# Changes to an antibody Fv directed at Protein S100

Target, Protein S100: METPLEKALTTMVTTFHKYSAREGSKLTLSRKELKELIKKELCLGEMKESSIDDLMKSLDKNSDQEIDFKEYSVFLSTLCMAYNDFFLEDSQ

Starting Fv, with its heavy chain (HC) and light chain (LC) each numbered sequentially: VH: QVQLVQSGAEVKKPGASVKVSCKAFGYSFLLYEIHWVRQAPGQGLEWVGWIFPLLGLTRYAQKFQGRVTMTRDTSISTAYMELSRLRSDDTAVYYCARRSEENGLAAESWGQGTMVTVSS VL: DIQMTQSPSSVSASVGDRVTIACQASQYISNELNWYQQRPGKAPQLLIYAASNLHSGVPSRFSGSGSGTDFTLTINSLQPEDFATYYCQQTRYADLTFGGGTKLEIK

The predicted pose of the binder on its target:
Amino acid sequence: METPLEKALTTMVTTFHKYSAREGSKLTLSRKELKELIKKELCLGEMKESSIDDLMKSLDKNSDQEIDFKEYSVFLSTLCMAYNDFFLEDSQ
Amino acid sequence: QVQLVQSGAEVKKPGASVKVSCKAFGYSFLLYEIHWVRQAPGQGLEWVGWIFPLLGLTRYAQKFQGRVTMTRDTSISTAYMELSRLRSDDTAVYYCARRSEENGLAAESWGQGTMVTVSS
Amino acid sequence: DIQMTQSPSSVSASVGDRVTIACQASQYISNELNWYQQRPGKAPQLLIYAASNLHSGVPSRFSGSGSGTDFTLTINSLQPEDFATYYCQQTRYADLTFGGGTKLEIK
Repeated sequence: METPLEKALTTMVTTFHKYSAREGSKLTLSRKELKELIKKELCLGEMKESSIDDLMKSLDKNSDQEIDFKEYSVFLSTLCMAYNDFFLEDSQ
Repeated sequence: QVQLVQSGAEVKKPGASVKVSCKAFGYSFLLYEIHWVRQAPGQGLEWVGWIFPLLGLTRYAQKFQGRVTMTRDTSISTAYMELSRLRSDDTAVYYCARRSEENGLAAESWGQGTMVTVSS
Repeated sequence: DIQMTQSPSSVSASVGDRVTIACQASQYISNELNWYQQRPGKAPQLLIYAASNLHSGVPSRFSGSGSGTDFTLTINSLQPEDFATYYCQQTRYADLTFGGGTKLEIK
């Protein structure tokens, strides 16, 4: 039986492949695939082209214009860290 | 390299609203939280809230809850703070600042500030 | 709400002096405290994060110490450019509260 944390990890992996398999290399996300992943899976709505370009530059460490699974994983970790920053207790 | 450029001074009457902008340069705007901090004339710093641009996550200081809204336009790397139902004690310089890359939730790389004057 | 109390509210000192500024939290905040410098007419600048860590580019004459509720900013060998107001800020609890400030005047 898969634990909730294991299911979360599986979901992250299957989500990558759901979008990376659409065009080009199935080992990477194109700019278009990344845009669709963010729009549909993170409920962020429409993003302007310049915002996607900025995000691509931030994530694409090896400058190949594609996002591999390692870079995707770092992106998700960054999101987790942002949620953690907002997980503050109120003072009493 | 990191630069935050804010909109110009505003003069408002009590009861009005003001929207201050903060345009980011030289870093990945989407990936760092933006603090909003204000300073009344001759007074100390007061934290207003912050926003994470990619997700639009916000948290507001309790004092401003219900009167402040923080948004962003990701296409132009710009964060906004809107304060409504202005009163004279909202007169202050309003700063934006980017969250530090370090732990500790510090604010670094501050904008130049926007003076908002509320007077009848 | 957490109150952050700074003392003194102002201090005068000479170039070369050692200055100590205190900040006290009304509740335990571990090491989750930042220090900022604000020169007259300028935006604040980060000096120290997490109580004792010097921000990049900050001169080594600045140091921070403390944990729990009592924190100290120390400036060794005061320089003319250190004329400013200094603020602490706690980051353990919402809201991210600042202290009232300490104005440092150079004689």

All structures and binding changes described here were predicted by computation, not observed in an experiment.

1. HC L105R was predicted to help binding. In the starting design, this CDR-H3 leucine lay against target Asp85, offering only hydrocarbon to a carboxylate. Arginine kept that packing, added a salt bridge to the aspartate and reached target Leu88. The charge pairing probably outweighed the losses elsewhere, which included backbone hydrogen bonds to target Ser50 and Ser91. This mutant became the parent sequence.

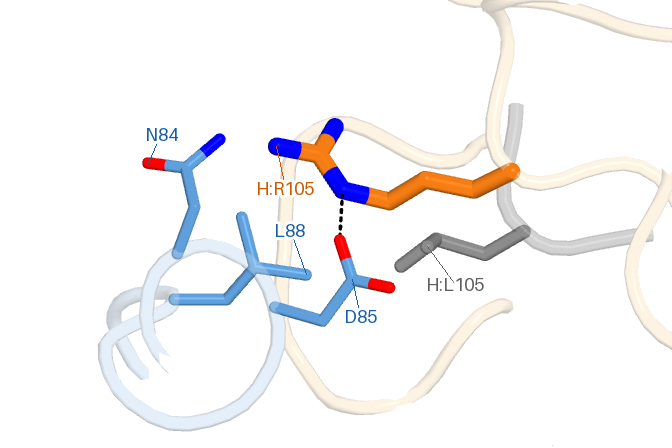
HC L105R beside target Asn84, Asp85 and Leu88, with the old side chain in gray, the new one in orange and the target residues in blue. Dashes in these pictures mark polar contacts in a single prediction; some don't hold up in repeat predictions, and the text doesn't count them.

2. Introduced into the parent sequence, HC L30Q lowered the predicted affinity. The CDR-H1 leucine had rested on target Met47, whereas glutamine lay against target Ser51 and hydrogen-bonded to its backbone. HC Arg105 also shifted its packing from target Asp85 and Leu88 to Met81. The new hydrogen bond may not have repaid the cost of taking an amide out of water, and leucine was retained.

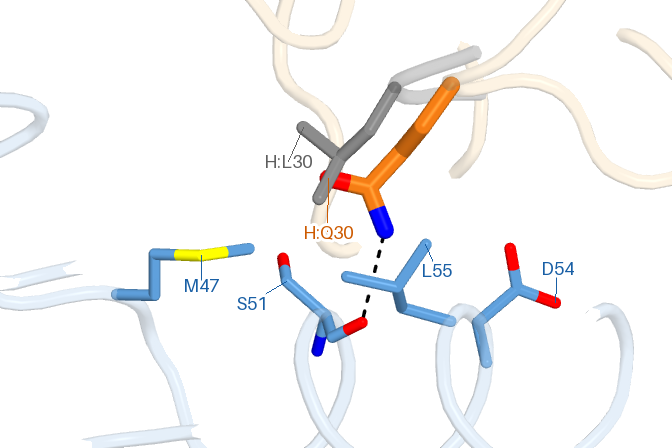
HC L30Q with target Met47, Ser51, Asp54 and Leu55.

3. The modelled interaction between the target and the HC E33Q + HC R105L mutant suffered badly. No reliable bound arrangement emerged, so there were no new contacts to read. In the parent sequence, HC Glu33 sat against target Asp85 despite their like charges, and HC Arg105 formed a salt bridge with that same aspartate. Any relief from neutralizing the glutamate evidently did not make up for losing the arginine, and the pair was dropped.

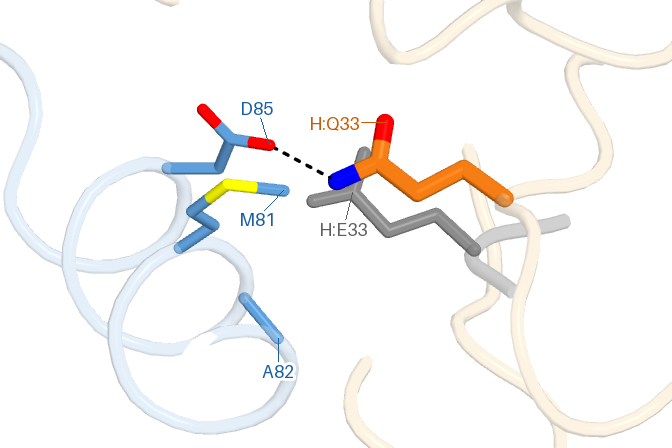
HC E33Q with target Met81, Ala82 and Asp85.

4. HC R59K, within CDR-H2, had a roughly neutral influence on predicted binding. Arginine had leaned on target Phe86, hydrogen-bonded to the backbone of target Phe86 and Leu88, and formed a salt bridge with target Asp90. Lysine preserved only the salt bridge. That so little changed suggested that positive charge near this acidic tail mattered more than the backbone bonds. The parent sequence kept its arginine.

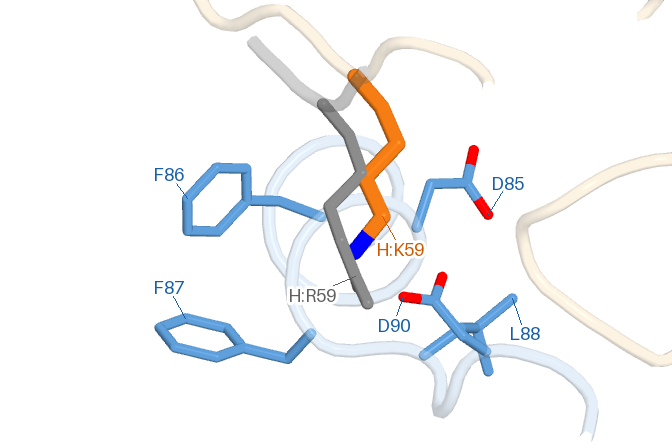
HC R59K with target Asp85, Phe86, Phe87, Leu88 and Asp90.

5. The HC L54F + LC D95N mutant had a higher computed affinity than the parent sequence. HC Leu54 had touched target Leu44 and Phe75; phenylalanine held on to both and extended to target Ile38, Met47 and Leu79, while nearby HC Phe52 picked up target Thr78. LC residue 95 made no stable target contact before or after. Better filling of a hydrophobic pocket was the likeliest explanation, although removing a negative charge could also have helped, and neither change was tested alone. Both were carried forward.

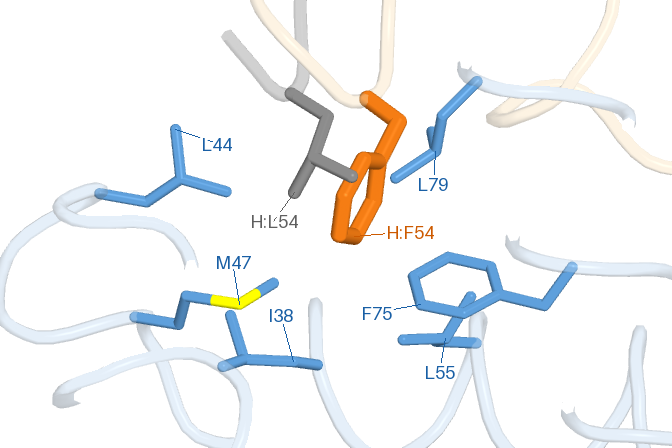
HC L54F among target Ile38, Leu44, Met47, Leu55, Phe75 and Leu79.

6. Adding HC F52M + LC Y93R was predicted to make binding much weaker. The ring of HC Phe52 had spanned target Thr78, Leu79 and Ala82 along one helix, but methionine reached only the alanine. LC Tyr93 had rested against target Ser91, which arginine merely grazed, and HC Leu55 came away from target Leu44. A flexible chain probably covered the helix less well than a flat ring, though either change could have contributed to the loss. Neither was kept.

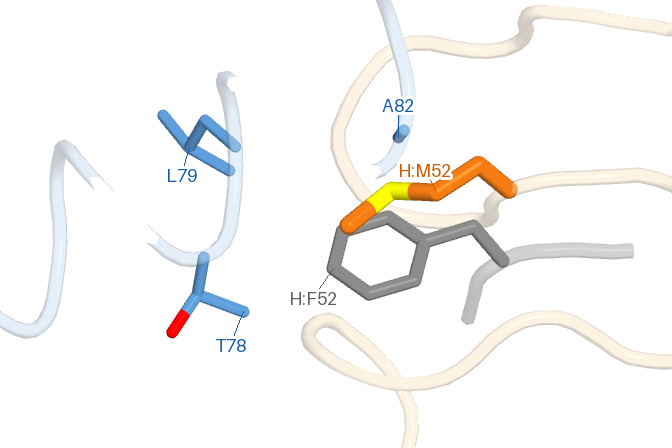
HC F52M with target Thr78, Leu79 and Ala82.

7. Next came HC R59W + LC Y93A, which hurt predicted binding severely. The Fv could no longer be placed on the target with confidence. Tryptophan lacked the charge with which HC Arg59 had paired with target Asp90, and alanine removed the ring that LC Tyr93 had laid against target Ser91. Together they may have loosened the hold on the target's tail from both chains, and the parent sequence stood.

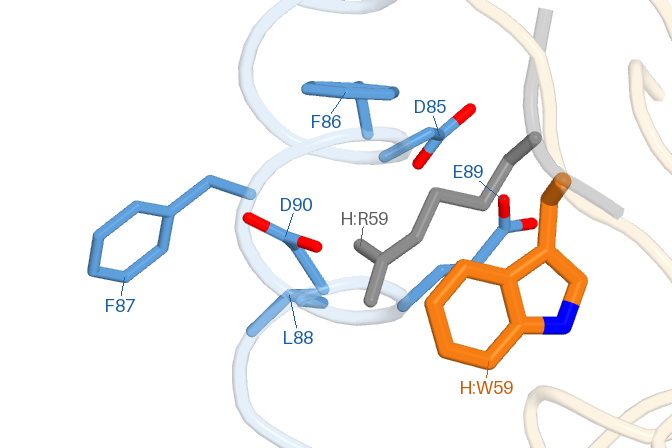
HC R59W alongside the target stretch from Asp85 to Asp90.

8. Placed in the parent sequence, HC E33H + HC R105V compromised the computed affinity. HC His33 replaced the like-charge contact at target Asp85 with a hydrogen bond and also met target Ala82 and Phe86. HC Val105, however, hardly reached the aspartate and could form no salt bridge, and HC Leu31 and Phe52 both lost target Thr78. The missing ion pair plausibly cost more than the histidine returned. The mutant was set aside.

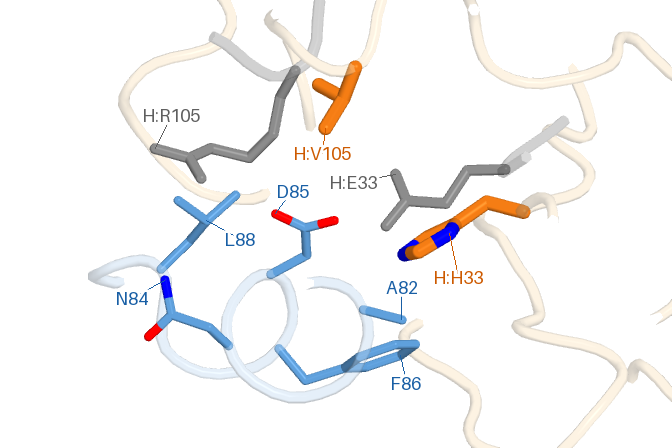
HC E33H + HC R105V with target Ala82, Asn84, Asp85, Phe86 and Leu88.

9. The predicted interaction with the target deteriorated sharply in the HC E33N + LC A94G mutant. HC Asn33 hydrogen-bonded to target Asp85, on its face a better match than glutamate. But LC Ala94 had contacted target Leu88 and shared a main-chain hydrogen bond with target Glu89, while glycine only brushed target Asp85 and Leu88. HC Arg59 also let go of target Phe86. Glycine may have made CDR-L3 too flexible, though a cost from replacing HC Glu33 could not be excluded. Both changes were discarded.

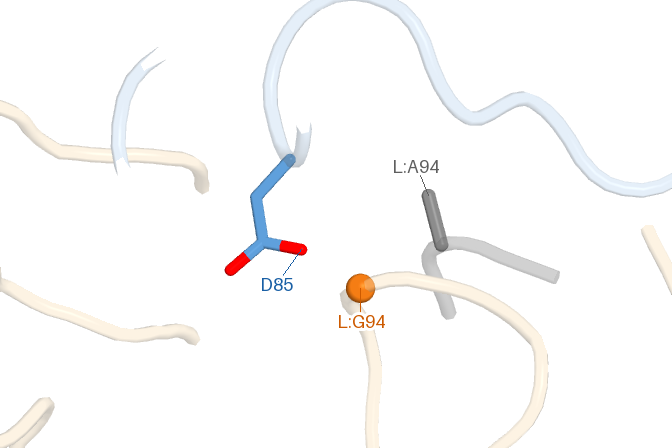
LC A94G near target Asp85, with the old binder superimposed on the new pose.

10. HC F52L, within CDR-H2, strongly disfavored predicted binding. No trustworthy model of the complex resulted, but this time the change stood alone. Leucine was still hydrophobic, so the surface formed by target Thr78, Leu79 and Ala82 seemed to need the breadth and flatness of a phenyl ring as well. That reading also fitted the earlier methionine mutant. Phenylalanine stayed.

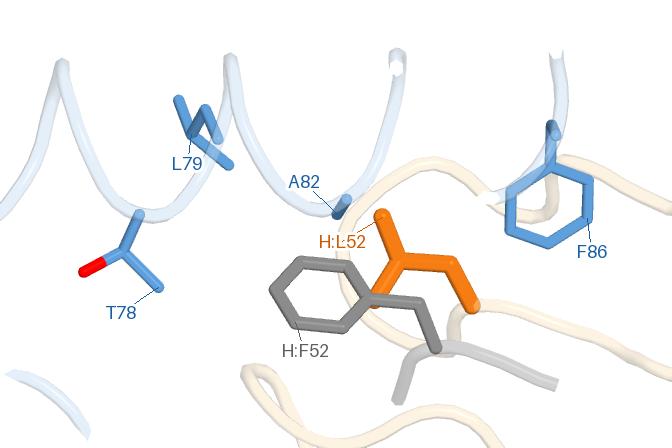
HC F52L with target Thr78, Leu79, Ala82 and Phe86.

11. Compared with the parent sequence, HC R105N had a lower modelled affinity. The short, neutral asparagine gave up both the salt bridge and the packing at target Asp85, and only skimmed target Leu88. With no other contacts changing, this was the cleanest sign that the position called for reach and positive charge. Arginine was retained.

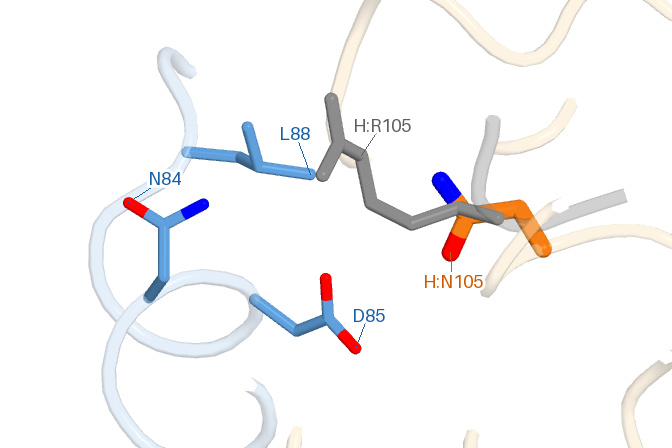
HC R105N with target Asn84, Asp85 and Leu88.

12. Adding HC L55I + HC R105H weakened computed binding greatly. The bound arrangement was too uncertain to interpret. HC Leu55 had nestled among target Leu44, Leu79 and Tyr83, where isoleucine, which branches closer to the backbone, might have fitted poorly. Histidine, shorter than arginine and mostly uncharged, was unlikely to sustain the salt bridge to target Asp85. The two effects could not be separated, and neither change went forward.

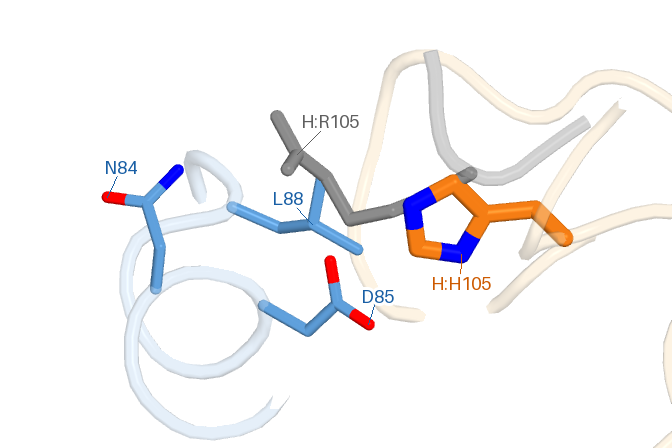
HC R105H with target Asn84, Asp85 and Leu88.

13. As for HC L30V + LC L96D, the pair was predicted to hurt binding. HC Leu30 by now lay against target Leu55, and the shorter valine met target Ser51 instead. LC Leu96 had only glanced off target Leu88, and aspartate found no lasting partner. Meanwhile HC Glu101 came close to target Asp85, and HC Arg105 lost its packing there and on target Leu88. Reduced hydrophobic contact and more negative charge near an acidic surface were both plausible causes. The parent sequence was unchanged.

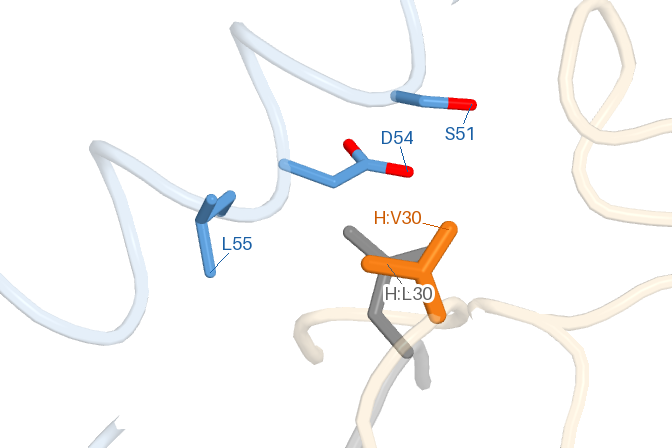
HC L30V with target Ser51, Asp54 and Leu55.

14. HC S28G + LC R92I, within CDR-H1 and CDR-L3, favored predicted binding. Neither new residue did much directly: glycine gave up the serine's hydrogen bond to target Ser58, and isoleucine lost the arginine's faint contact with target Leu88. However, the backbones of HC Phe29 and Leu30 now hydrogen-bonded to target Asp54, and HC Leu31 traded target Thr78 for Leu59. HC Arg59 lost its bonds to target Leu88 and Asp90, pairing with target Glu89 instead. Glycine may have let CDR-H1 settle against the helix, although the LC change could have shared in the gain. This mutant became the parent sequence.

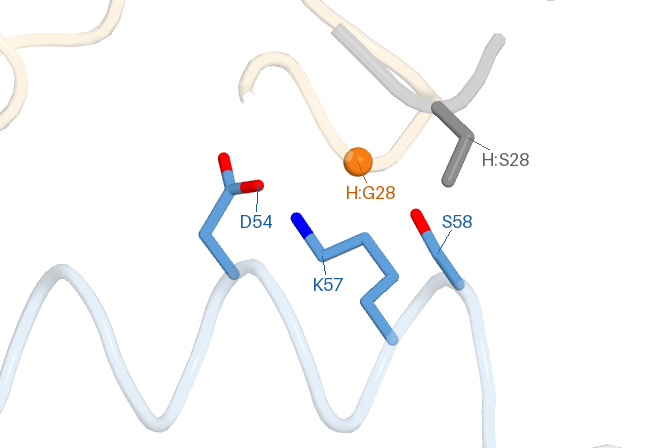
HC S28G with target Asp54, Lys57 and Ser58.

15. The HC L57V + HC R105Q mutant had a far lower predicted affinity than the parent sequence. HC Leu57 had covered target Ala82, Tyr83 and Phe86, of which valine reached only the last. HC Arg105 had touched target Met81 and paired with target Asp85, whereas glutamine made no persistent contact. Shortening two side chains that gripped the same helix probably compounded the damage, and the mutant was rejected.

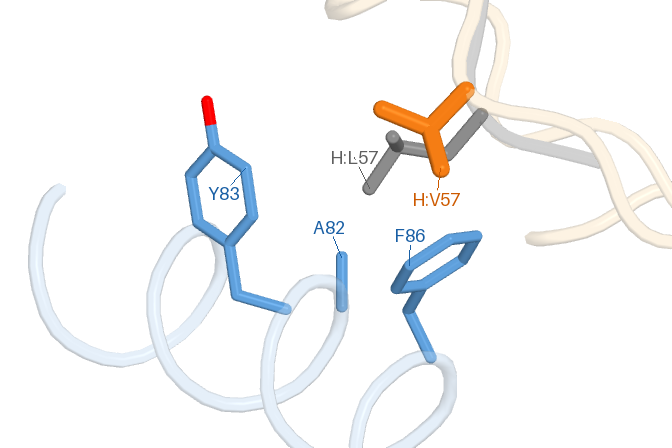
HC L57V with target Ala82, Tyr83 and Phe86.

16. Adding HC E101Y left the expected binding about the same. The CDR-H3 glutamate had scarcely reached target Met81, while tyrosine lay against both target Thr78 and Met81. HC Arg105 lost its own contact with that methionine, so the ring may largely have exchanged one contact for another. The change was not adopted.

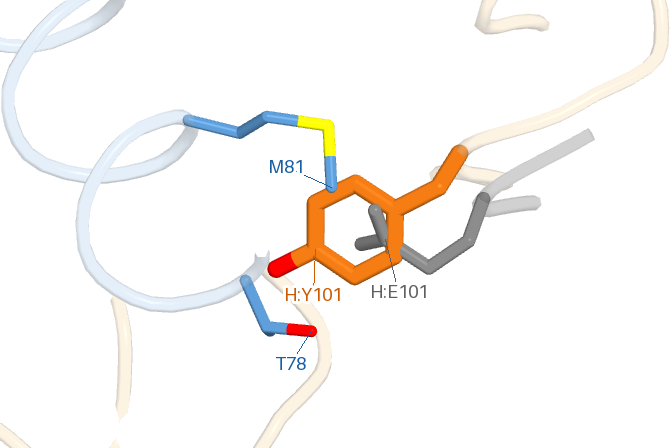
HC E101Y with target Thr78 and Met81.

17. Turning to HC F52H + LC N95K, the prediction was for weaker binding. Histidine kept target Ala82 but lost target Thr78 and Leu79, much as methionine had. LC Lys95 exchanged the asparagine's hydrogen bond to target Asp90 for packing and a backbone hydrogen bond at target Glu89, while the HC Arg59 salt bridge moved back to target Asp90. The smaller, more polar ring probably suited the helix less well, though the lysine's part was not isolated. Neither change was kept.

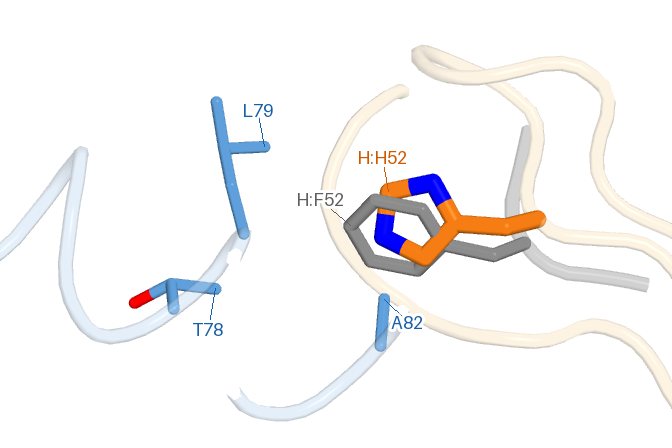
HC F52H with target Thr78, Leu79 and Ala82.

The best design overall was mutant 14, carrying HC S28G + HC L54F + HC L105R + LC R92I + LC D95N. It was predicted to bind far better than the starting Fv, and its interface was modelled with confidence.

Final sequence: VH: QVQLVQSGAEVKKPGASVKVSCKAFGYGFLLYEIHWVRQAPGQGLEWVGWIFPFLGLTRYAQKFQGRVTMTRDTSISTAYMELSRLRSDDTAVYYCARRSEENGRAAESWGQGTMVTVSS VL: DIQMTQSPSSVSASVGDRVTIACQASQYISNELNWYQQRPGKAPQLLIYAASNLHSGVPSRFSGSGSGTDFTLTINSLQPEDFATYYCQQTIYANLTFGGGTKLEIK

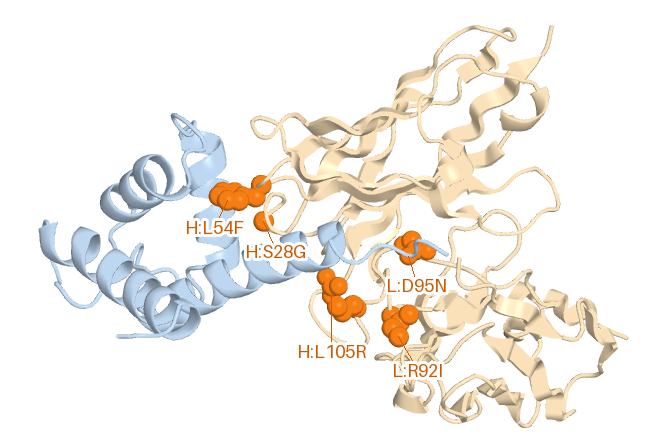
The whole final complex, with the target in pale blue, the binder in pale orange and the side chains that differ from the start as orange spheres.

Against this target, the predictions favored a hydrophobic CDR-H2 supported by positive charge. The best-supported choices were a phenyl ring at HC 52, across target Thr78, Leu79 and Ala82, and arginine at HC 105, paired with target Asp85. At HC 59, either arginine or lysine served the acidic tail. On the evidence of paired changes, the predictions also favored phenylalanine at HC 54 in the pocket around target Leu44 and Phe75, leucines at HC 55 and 57, and glycine at HC 28, with the adjacent backbone bonded to target Asp54. Leucine was preferred at HC 30, and LC Tyr93, Ala94 and Asn95 lined the end of the target's last helix and its tail.

The predictions disfavored smaller or more polar residues at HC 52 and every replacement tried for HC Arg105. Mutants that trimmed LC Tyr93 or Ala94, put tryptophan at HC 59 or added an acid at LC 96 also fared worse, always alongside a second change. The same held for every mutant that replaced HC Glu33, so its like-charge contact with target Asp85 was not, by itself, reason enough to remove it.